Side-chain mutations in a minibinder against Early growth response protein 1

The target was Early growth response protein 1: GPLGSERPYACPVESCDRRFSRSDELTRHIRIHTGQKPFQCRICMRNFSRSDHLTTHIRTHTGEKPFACDICGRKFARSDERKRHTKIHLRQKD

The starting design was a minibinder of 63 residues: PPPPLTPAQEKLNAWKRRIAEGLIIMMKRMGASEADIALMYRLKANIHEGWNRLLDVAEKARQ

Predicted structure:
Amino acid sequence: GPLGSERPYACPVESCDRRFSRSDELTRHIRIHTGQKPFQCRICMRNFSRSDHLTTHIRTHTGEKPFACDICGRKFARSDERKRHTKIHLRQKD
Amino acid sequence: PPPPLTPAQEKLNAWKRRIAEGLIIMMKRMGASEADIALMYRLKANIHEGWNRLLDVAEKARQ
Repeated sequence: GPLGSERPYACPVESCDRRFSRSDELTRHIRIHTGQKPFQCRICMRNFSRSDHLTTHIRTHTGEKPFACDICGRKFARSDERKRHTKIHLRQKD
Repeated sequence: PPPPLTPAQEKLNAWKRRIAEGLIIMMKRMGASEADIALMYRLKANIHEGWNRLLDVAEKARQ
């Protein structure tokens, strides 16, 4: 691969900031955008039209809870659950 | 004769043309051949029919 850049293939879609190491990764990603299923599961590569459908789908692959609280280590299935939980530590400091 | 494109198809094609322009800029920076660049412009001019081939050219262009 390129020695001076790890990800030279930038997605040209407005408001997308994805970059890729290989051209085939970029063109596959662009096909996802224009196929109206822009949210891809990185576990099984299935595509979804909405981010909430992707989030729910990811849970079917694992019993794991990928979002850990940085303070107490408790794990959550969803990022919003972790964010809400993390705020309890601010209340306890009061 | 085939029916005219719907407004939704025209909107999608306009979006695809903007994507194609970005791909051409990137391909020029990466050193793609003049022949590949010319083909990209021809496929962009007929984007409704040429979209899949345009992506194939961008994918396979030599660096």

All structures and binding effects described here came from computation, and none was measured.

Step 1. Predicted binding strength for the I19L variant was far lower than for the starting design, which remained the incumbent, or best design so far. Ile19, in helix 1 of the binder, had rested against the target's Val13 and Ile30, and with leucine there the binder could not be placed reliably. Leucine has the same size as isoleucine but branches one carbon farther from the backbone, which suggested that this hydrophobic patch was sensitive to shape.

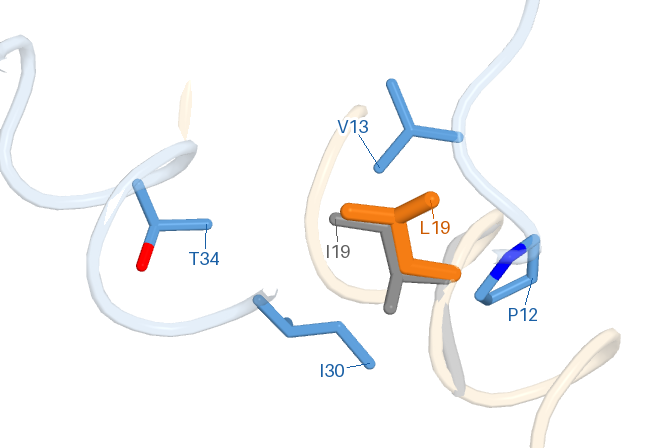
I19L laid onto the incumbent's pose, with the old side chain in gray, the new one in orange, and target residues Pro12, Val13, Ile30 and Thr34 in blue. Only one of the repeated predictions is pictured each time, with dashes for its possible hydrogen bonds; the text goes by what most predictions agree on, which may be fewer bonds.

Step 2. Taken on its own, L23M appeared to disfavor predicted binding strongly, and it was not kept. The binder's Leu23, a turn farther along helix 1, had packed against Pro12 and Ile30 of the target. The variant had no dependable bound structure. Methionine is also nonpolar, but it is longer and more flexible, and it may have filled this space less snugly than a compact, branched leucine.

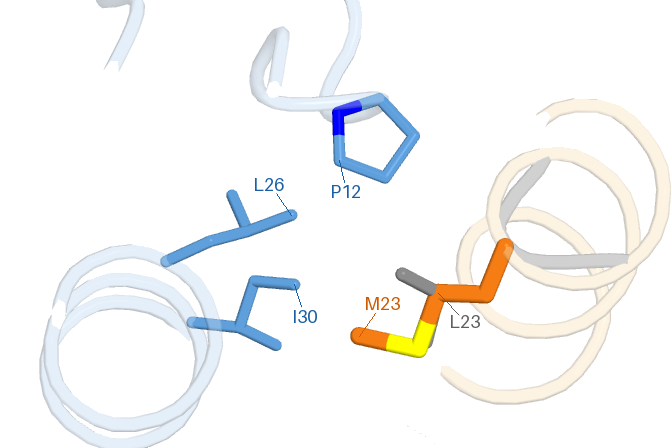
L23M superimposed on the incumbent's pose, beside target residues Pro12, Leu26 and Ile30.

Step 3. Following I19M, modelled binding to the target was greatly reduced, so the binder retained Ile19. Where isoleucine had covered the target's Val13 and Ile30, no contacts could be assigned to methionine with confidence. As with leucine, hydrophobicity alone seemed insufficient. The branch at isoleucine's beta carbon restricts its motion and puts bulk near the helix, which may have suited this patch.

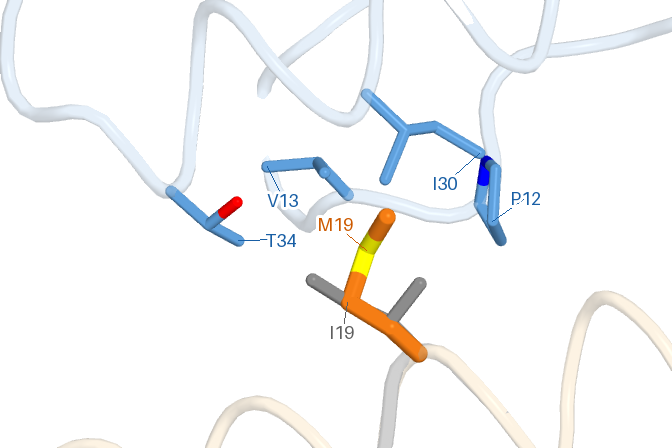
I19M laid onto the incumbent's pose, among target residues Pro12, Val13, Ile30 and Thr34.

Step 4. Computed binding strength for the E59Q variant fell far below that of the incumbent, which stood. Glu59, in binder helix 3, had made a backbone hydrogen bond with the target's Ser23 and a hydrogen bond to its Thr27, while lying against Asp24 and Thr27. Glutamine might have been expected to ease the repulsion from the target's negatively charged Asp24, yet no convincing complex emerged. Perhaps the carboxylate's value as a hydrogen bond acceptor outweighed that repulsion.

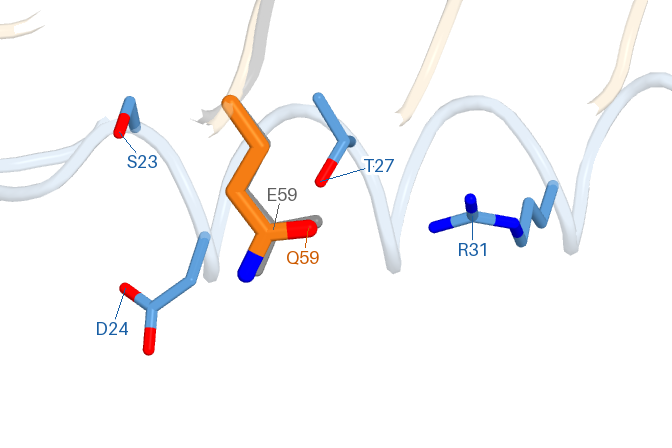
E59Q overlaid on the incumbent's pose, with target residues Ser23, Asp24, Thr27 and Arg31.

Step 5. Taken together, W15H+L55A appeared to weigh heavily against predicted binding, and neither mutation was carried forward. In binder helix 1, Trp15 had covered the target's Val13, His33 and Thr34, and in helix 3, Leu55 had met the target's Ile30 and Arg31. The variant's position on the target was uncertain. Both mutations removed nonpolar surface, a plausible cause, but this step could not divide the loss between them.

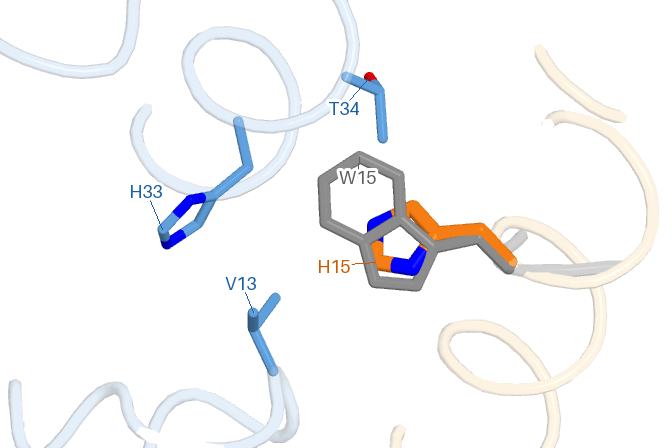
W15H laid onto the incumbent's pose, facing target residues Val13, His33 and Thr34.

Step 6. Following M30H, predicted binding was sharply reduced, and the incumbent was unchanged. Met30, late in binder helix 1, had lain against Pro8 and Tyr9 in a target loop, whereas the histidine variant gave no trustworthy arrangement. A pliable methionine can mould itself to proline and aromatic rings, and the rigid, more polar imidazole was probably less able to do so.

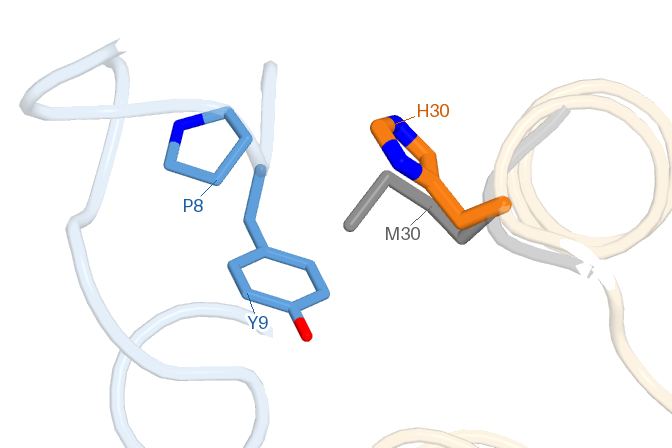
M30H superimposed on the incumbent's pose, next to target residues Pro8 and Tyr9.

Step 7. Predicted binding strength for the L12V variant was lower than for the incumbent, so leucine stayed. Leu12, in binder helix 1, had only grazed the target's Thr34, yet the valine variant could not be positioned with confidence. So light a contact did not explain the loss. Valine's weaker preference for helices was one possible contributor.

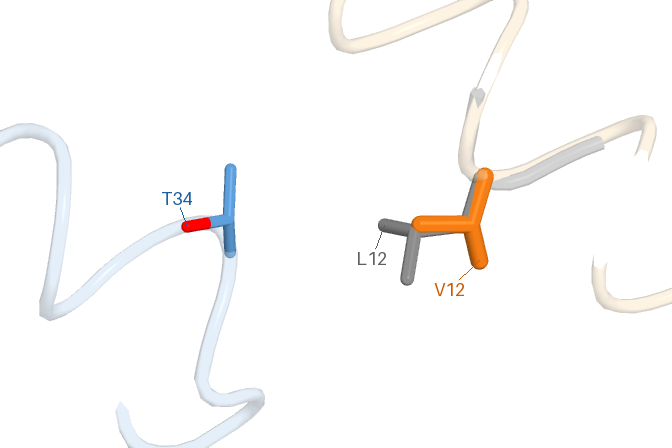
L12V overlaid on the incumbent's pose, near target residue Thr34.

Step 8. As a pair, W51F+E59L appeared to disfavor modelled binding strongly, and the variant was set aside. Trp51, in binder helix 3, had leaned on the target's Ile30 and Thr34, while the binder's Glu59 had hydrogen bonded with target residues Ser23 and Thr27. No reliable complex was obtained. Phenylalanine preserved an aromatic ring, whereas leucine had no polar group to replace the carboxylate, but this step alone could not assign the loss to either.

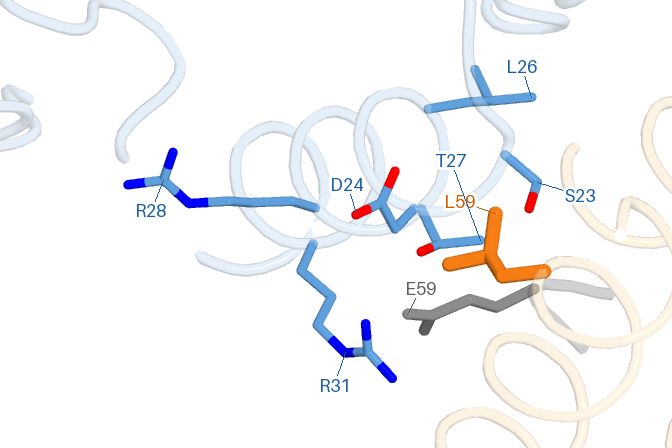
E59L laid onto the incumbent's pose, with target residues including Ser23, Asp24, Thr27 and Arg31.

Step 9. Following W51F+N52E, predicted binding was enhanced, and this variant became the incumbent. The binder's Phe51 met the target's Ile30 and Thr34, as tryptophan had. Next to it in helix 3, Asn52 had scarcely reached the target's Arg31, but Glu52 formed a salt bridge with it. Elsewhere, binder Leu55 gained contact with target Thr27, and binder Leu23 lost contact with target Ile30. The new charge pair was an attractive explanation, although neither mutation was tested alone. Since Phe51 was tolerated here, E59L became the likelier cause of the loss in step 8.

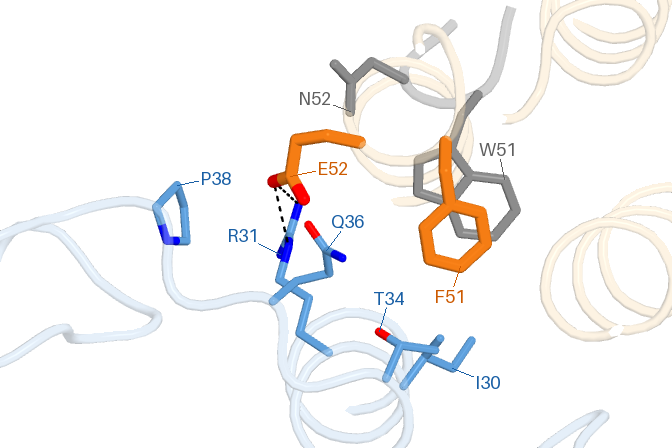
W51F+N52E with target residues Ile30, Arg31, Thr34, Gln36 and Pro38.

Step 10. Computed binding strength for the E59L variant was far lower than for the new incumbent, which kept Glu59. That glutamate had touched the target's Asp24 and hydrogen bonded with its Ser23 and Thr27, and the leucine variant had no well-defined binding mode. This isolated the mutation suspected after step 8, and implied that a nonpolar side chain was a poor match for this polar stretch of target helix.

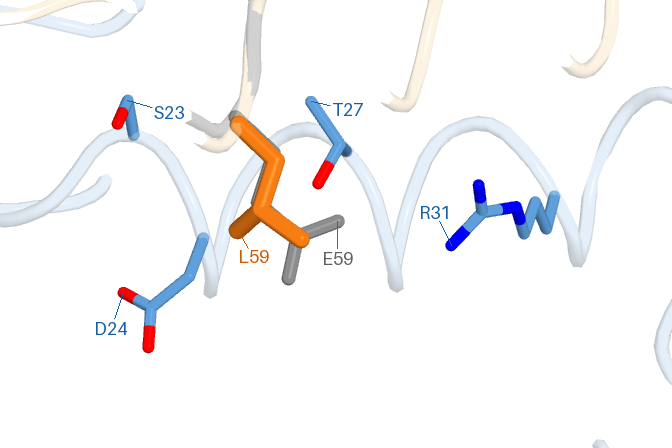
E59L beside target residues Ser23, Asp24, Thr27 and Arg31.

Step 11. In combination, F51E+L55G appeared highly unfavorable to predicted binding, and both were dropped. The binder's Phe51 had packed against target Ile30 and Thr34, and its Leu55 against target Thr27, Ile30 and Arg31. The variant could not be placed securely. Glutamate brought a charge to a largely nonpolar contact, while glycine removed a side chain and may have loosened helix 3. Either could have been costly.

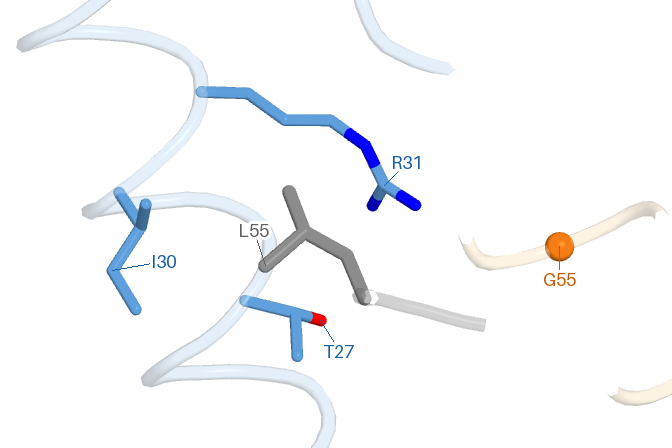
L55G superimposed on the incumbent's pose, with target residues Thr27, Ile30 and Arg31.

Step 12. Following W15F, modelled binding was enhanced, and Phe15 joined Phe51 and Glu52 in the incumbent. The smaller ring kept tryptophan's contacts with the target's Val13, His33 and Thr34. Along binder helix 1, Leu12 now packed against target Thr34, and Leu23 gained contact with target Pro12 and Ile30. Phenylalanine may therefore have let the helix settle closer while still supplying a nonpolar aromatic face.

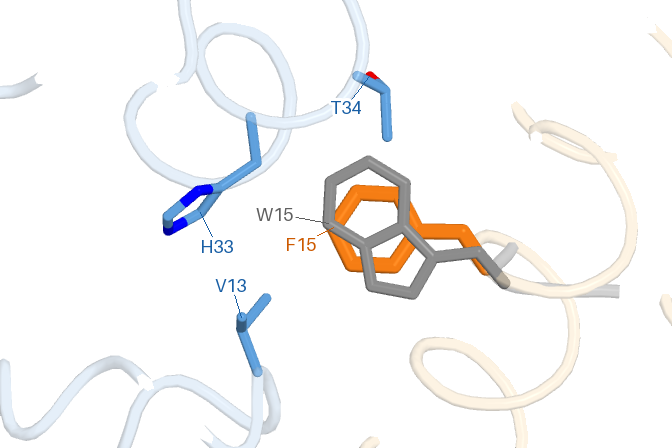
W15F facing target residues Val13, His33 and Thr34.

Step 13. Predicted binding strength for the K16L variant was far below the incumbent's, and lysine was retained. Lys16, in binder helix 1, had rested on the target's Thr34, and with leucine no credible complex was found. That contact did not readily explain so large a loss. Lysine's slender chain or its charged tip may have mattered in ways that packing alone did not reveal.

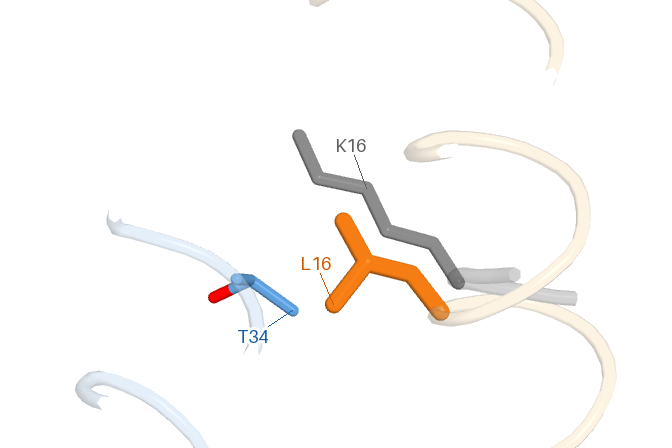
K16L laid onto the incumbent's pose, beside target residue Thr34.

Step 14. Taken on its own, R62L appeared to favor predicted binding, and it was added to the incumbent. Arg62, at the end of binder helix 3, had made no lasting contact with the target. Leu62 lay against the target's Tyr9 and also formed a backbone hydrogen bond with it. The binder's Glu59 gained packing against target Ser23 and Thr27, and its charge no longer sat close to that of target Asp24. A nonpolar side chain against the tyrosine plausibly anchored this end of the helix.

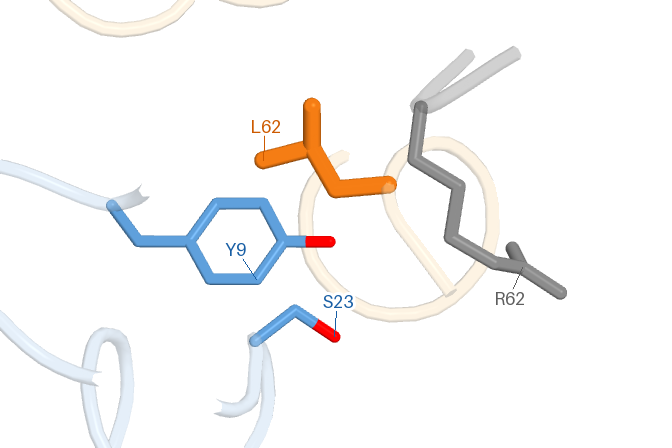
R62L with target residues Tyr9 and Ser23.

Step 15. Following L55S+E59S, computed binding was greatly reduced, and the incumbent held. Binder Leu55 had spanned the target's Thr27, Ile30 and Arg31, while binder Glu59 had engaged its Ser23, Asp24 and Thr27. With serines in their place, the bound arrangement was unresolved. Serine can hydrogen bond, but it was probably too short to stand in for glutamate and too small and polar to replace leucine. The separate costs remained unknown.

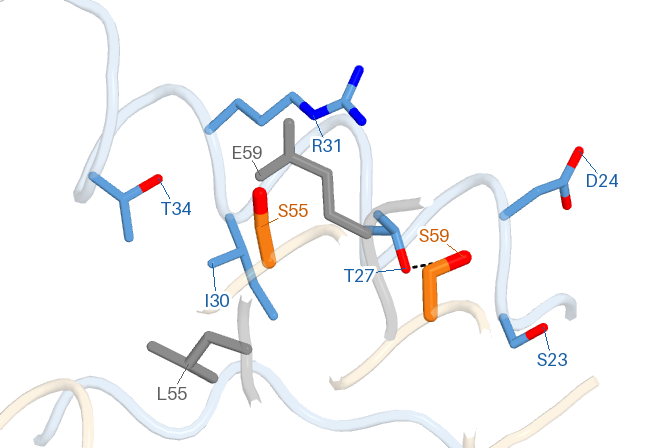
L55S+E59S with target residues Ser23, Asp24, Thr27, Ile30, Arg31 and Thr34.

Step 16. By itself, L55A appeared to disfavor predicted binding strongly, so Leu55 stayed in the binder. Leucine's packing against the target's Thr27, Ile30 and Arg31 gave way to a complex too uncertain to interpret. Unlike the earlier mutations at this position, this one had no partner. Because alanine suits helices well, the loss pointed to missing nonpolar bulk more than to a disrupted helix.

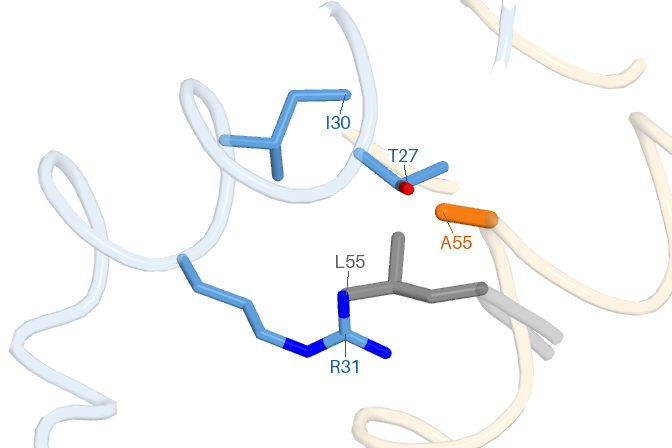
L55A overlaid on the incumbent's pose, near target residues Thr27, Ile30 and Arg31.

Step 17. Modelled binding strength for the I19Y variant was far lower than for the incumbent, and the mutation was discarded. Binder Ile19 had fitted against the target's Val13 and Ile30, while the tyrosine variant had no dependable placement. Its large ring and hydroxyl may have crowded the site. Together with leucine and methionine, it suggested a narrow preference for isoleucine's shape.

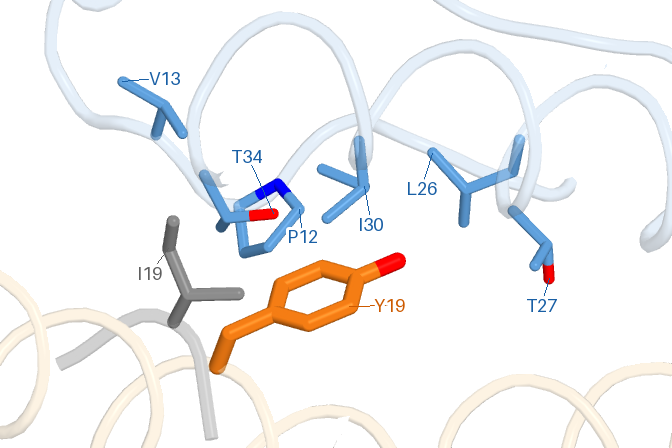
I19Y among target residues Pro12, Val13, Leu26, Thr27, Ile30 and Thr34.

Step 18. Following L23D, predicted binding was severely reduced, and the binder kept Leu23. The leucine had sat against the target's Pro12 and Ile30, and no reliable contacts could be identified for aspartate. Burying a carboxylate strips away its water, and these nonpolar partners probably offered nothing in return. Since methionine had also fared badly, both shape and hydrophobicity seemed to count here.

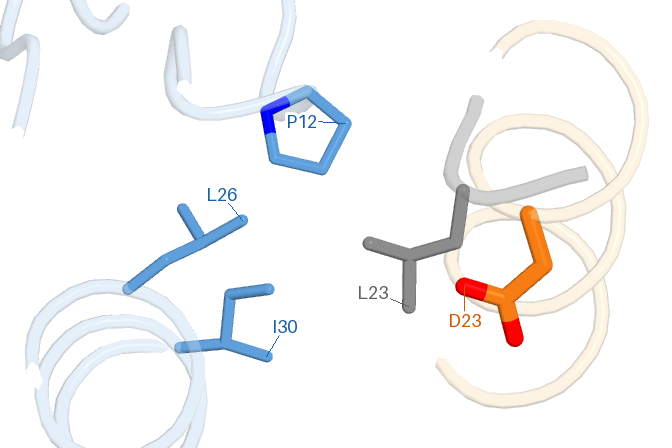
L23D superimposed on the incumbent's pose, beside target residues Pro12, Leu26 and Ile30.

Step 19. Predicted binding strength for the D56A variant seemed about level with the incumbent, which was left as it was. Asp56, in binder helix 3, had formed a salt bridge with the target's Arg31, whereas Ala56 made no persistent contact. Meanwhile, the binder's Lys16 and Glu52 gained hydrogen bonds to target Gln36, and Glu52 also met target Pro38. These may have offset the loss, or Glu52 may already have given the arginine a sufficient partner.

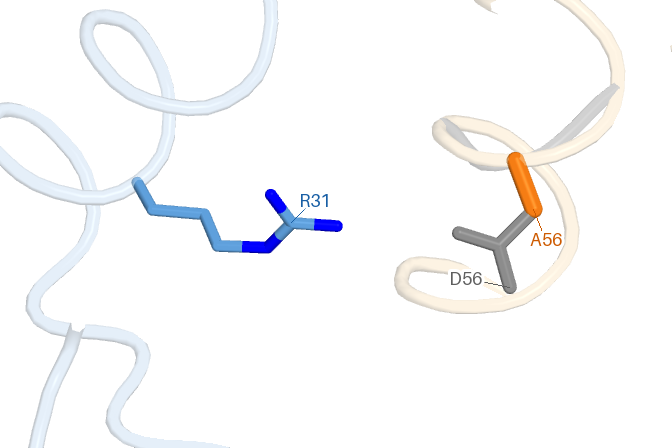
D56A next to target residue Arg31.

The best design overall carried W15F+W51F+N52E+R62L. It was predicted to bind far better than the start, and its interface was modelled with confidence.

Its sequence was: PPPPLTPAQEKLNAFKRRIAEGLIIMMKRMGASEADIALMYRLKANIHEGFERLLDVAEKALQ

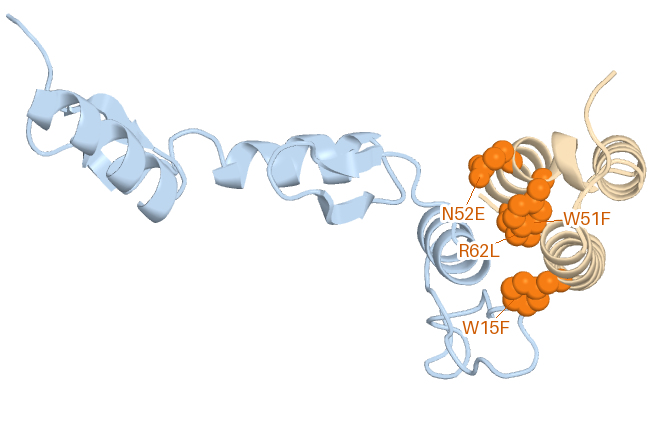
The whole final complex, with the target in pale blue, the binder in pale orange, and the side chains that differ from the start as orange spheres.

The predictions favored a binder that covered the target's Ile30 and the nearby Pro12, Val13 and Thr34 with closely fitting nonpolar side chains: isoleucine at binder position 19, leucine at 23 and 55, and aromatic rings at 15 and 51. Phenylalanine was preferred to tryptophan at 15 and was at least tolerated at 51. Around the target's Tyr9, they favored methionine at binder position 30 and leucine at 62, alongside the binder's Met26, which was never varied. Binder Leu12 and Lys16, beside target Thr34, each did better than the one replacement tried.

Among polar contacts, the predictions favored glutamate at binder position 59, facing the target's Ser23 and Thr27, and an acidic partner for the target's Arg31, although binder Asp56 seemed dispensable with Glu52 present. They argued against reshaping the side chains at binder positions 19 and 23, even conservatively, and against shrinking the one at 55, replacing the carboxylate at 59, or bringing charged or polar groups into the hydrophobic contacts.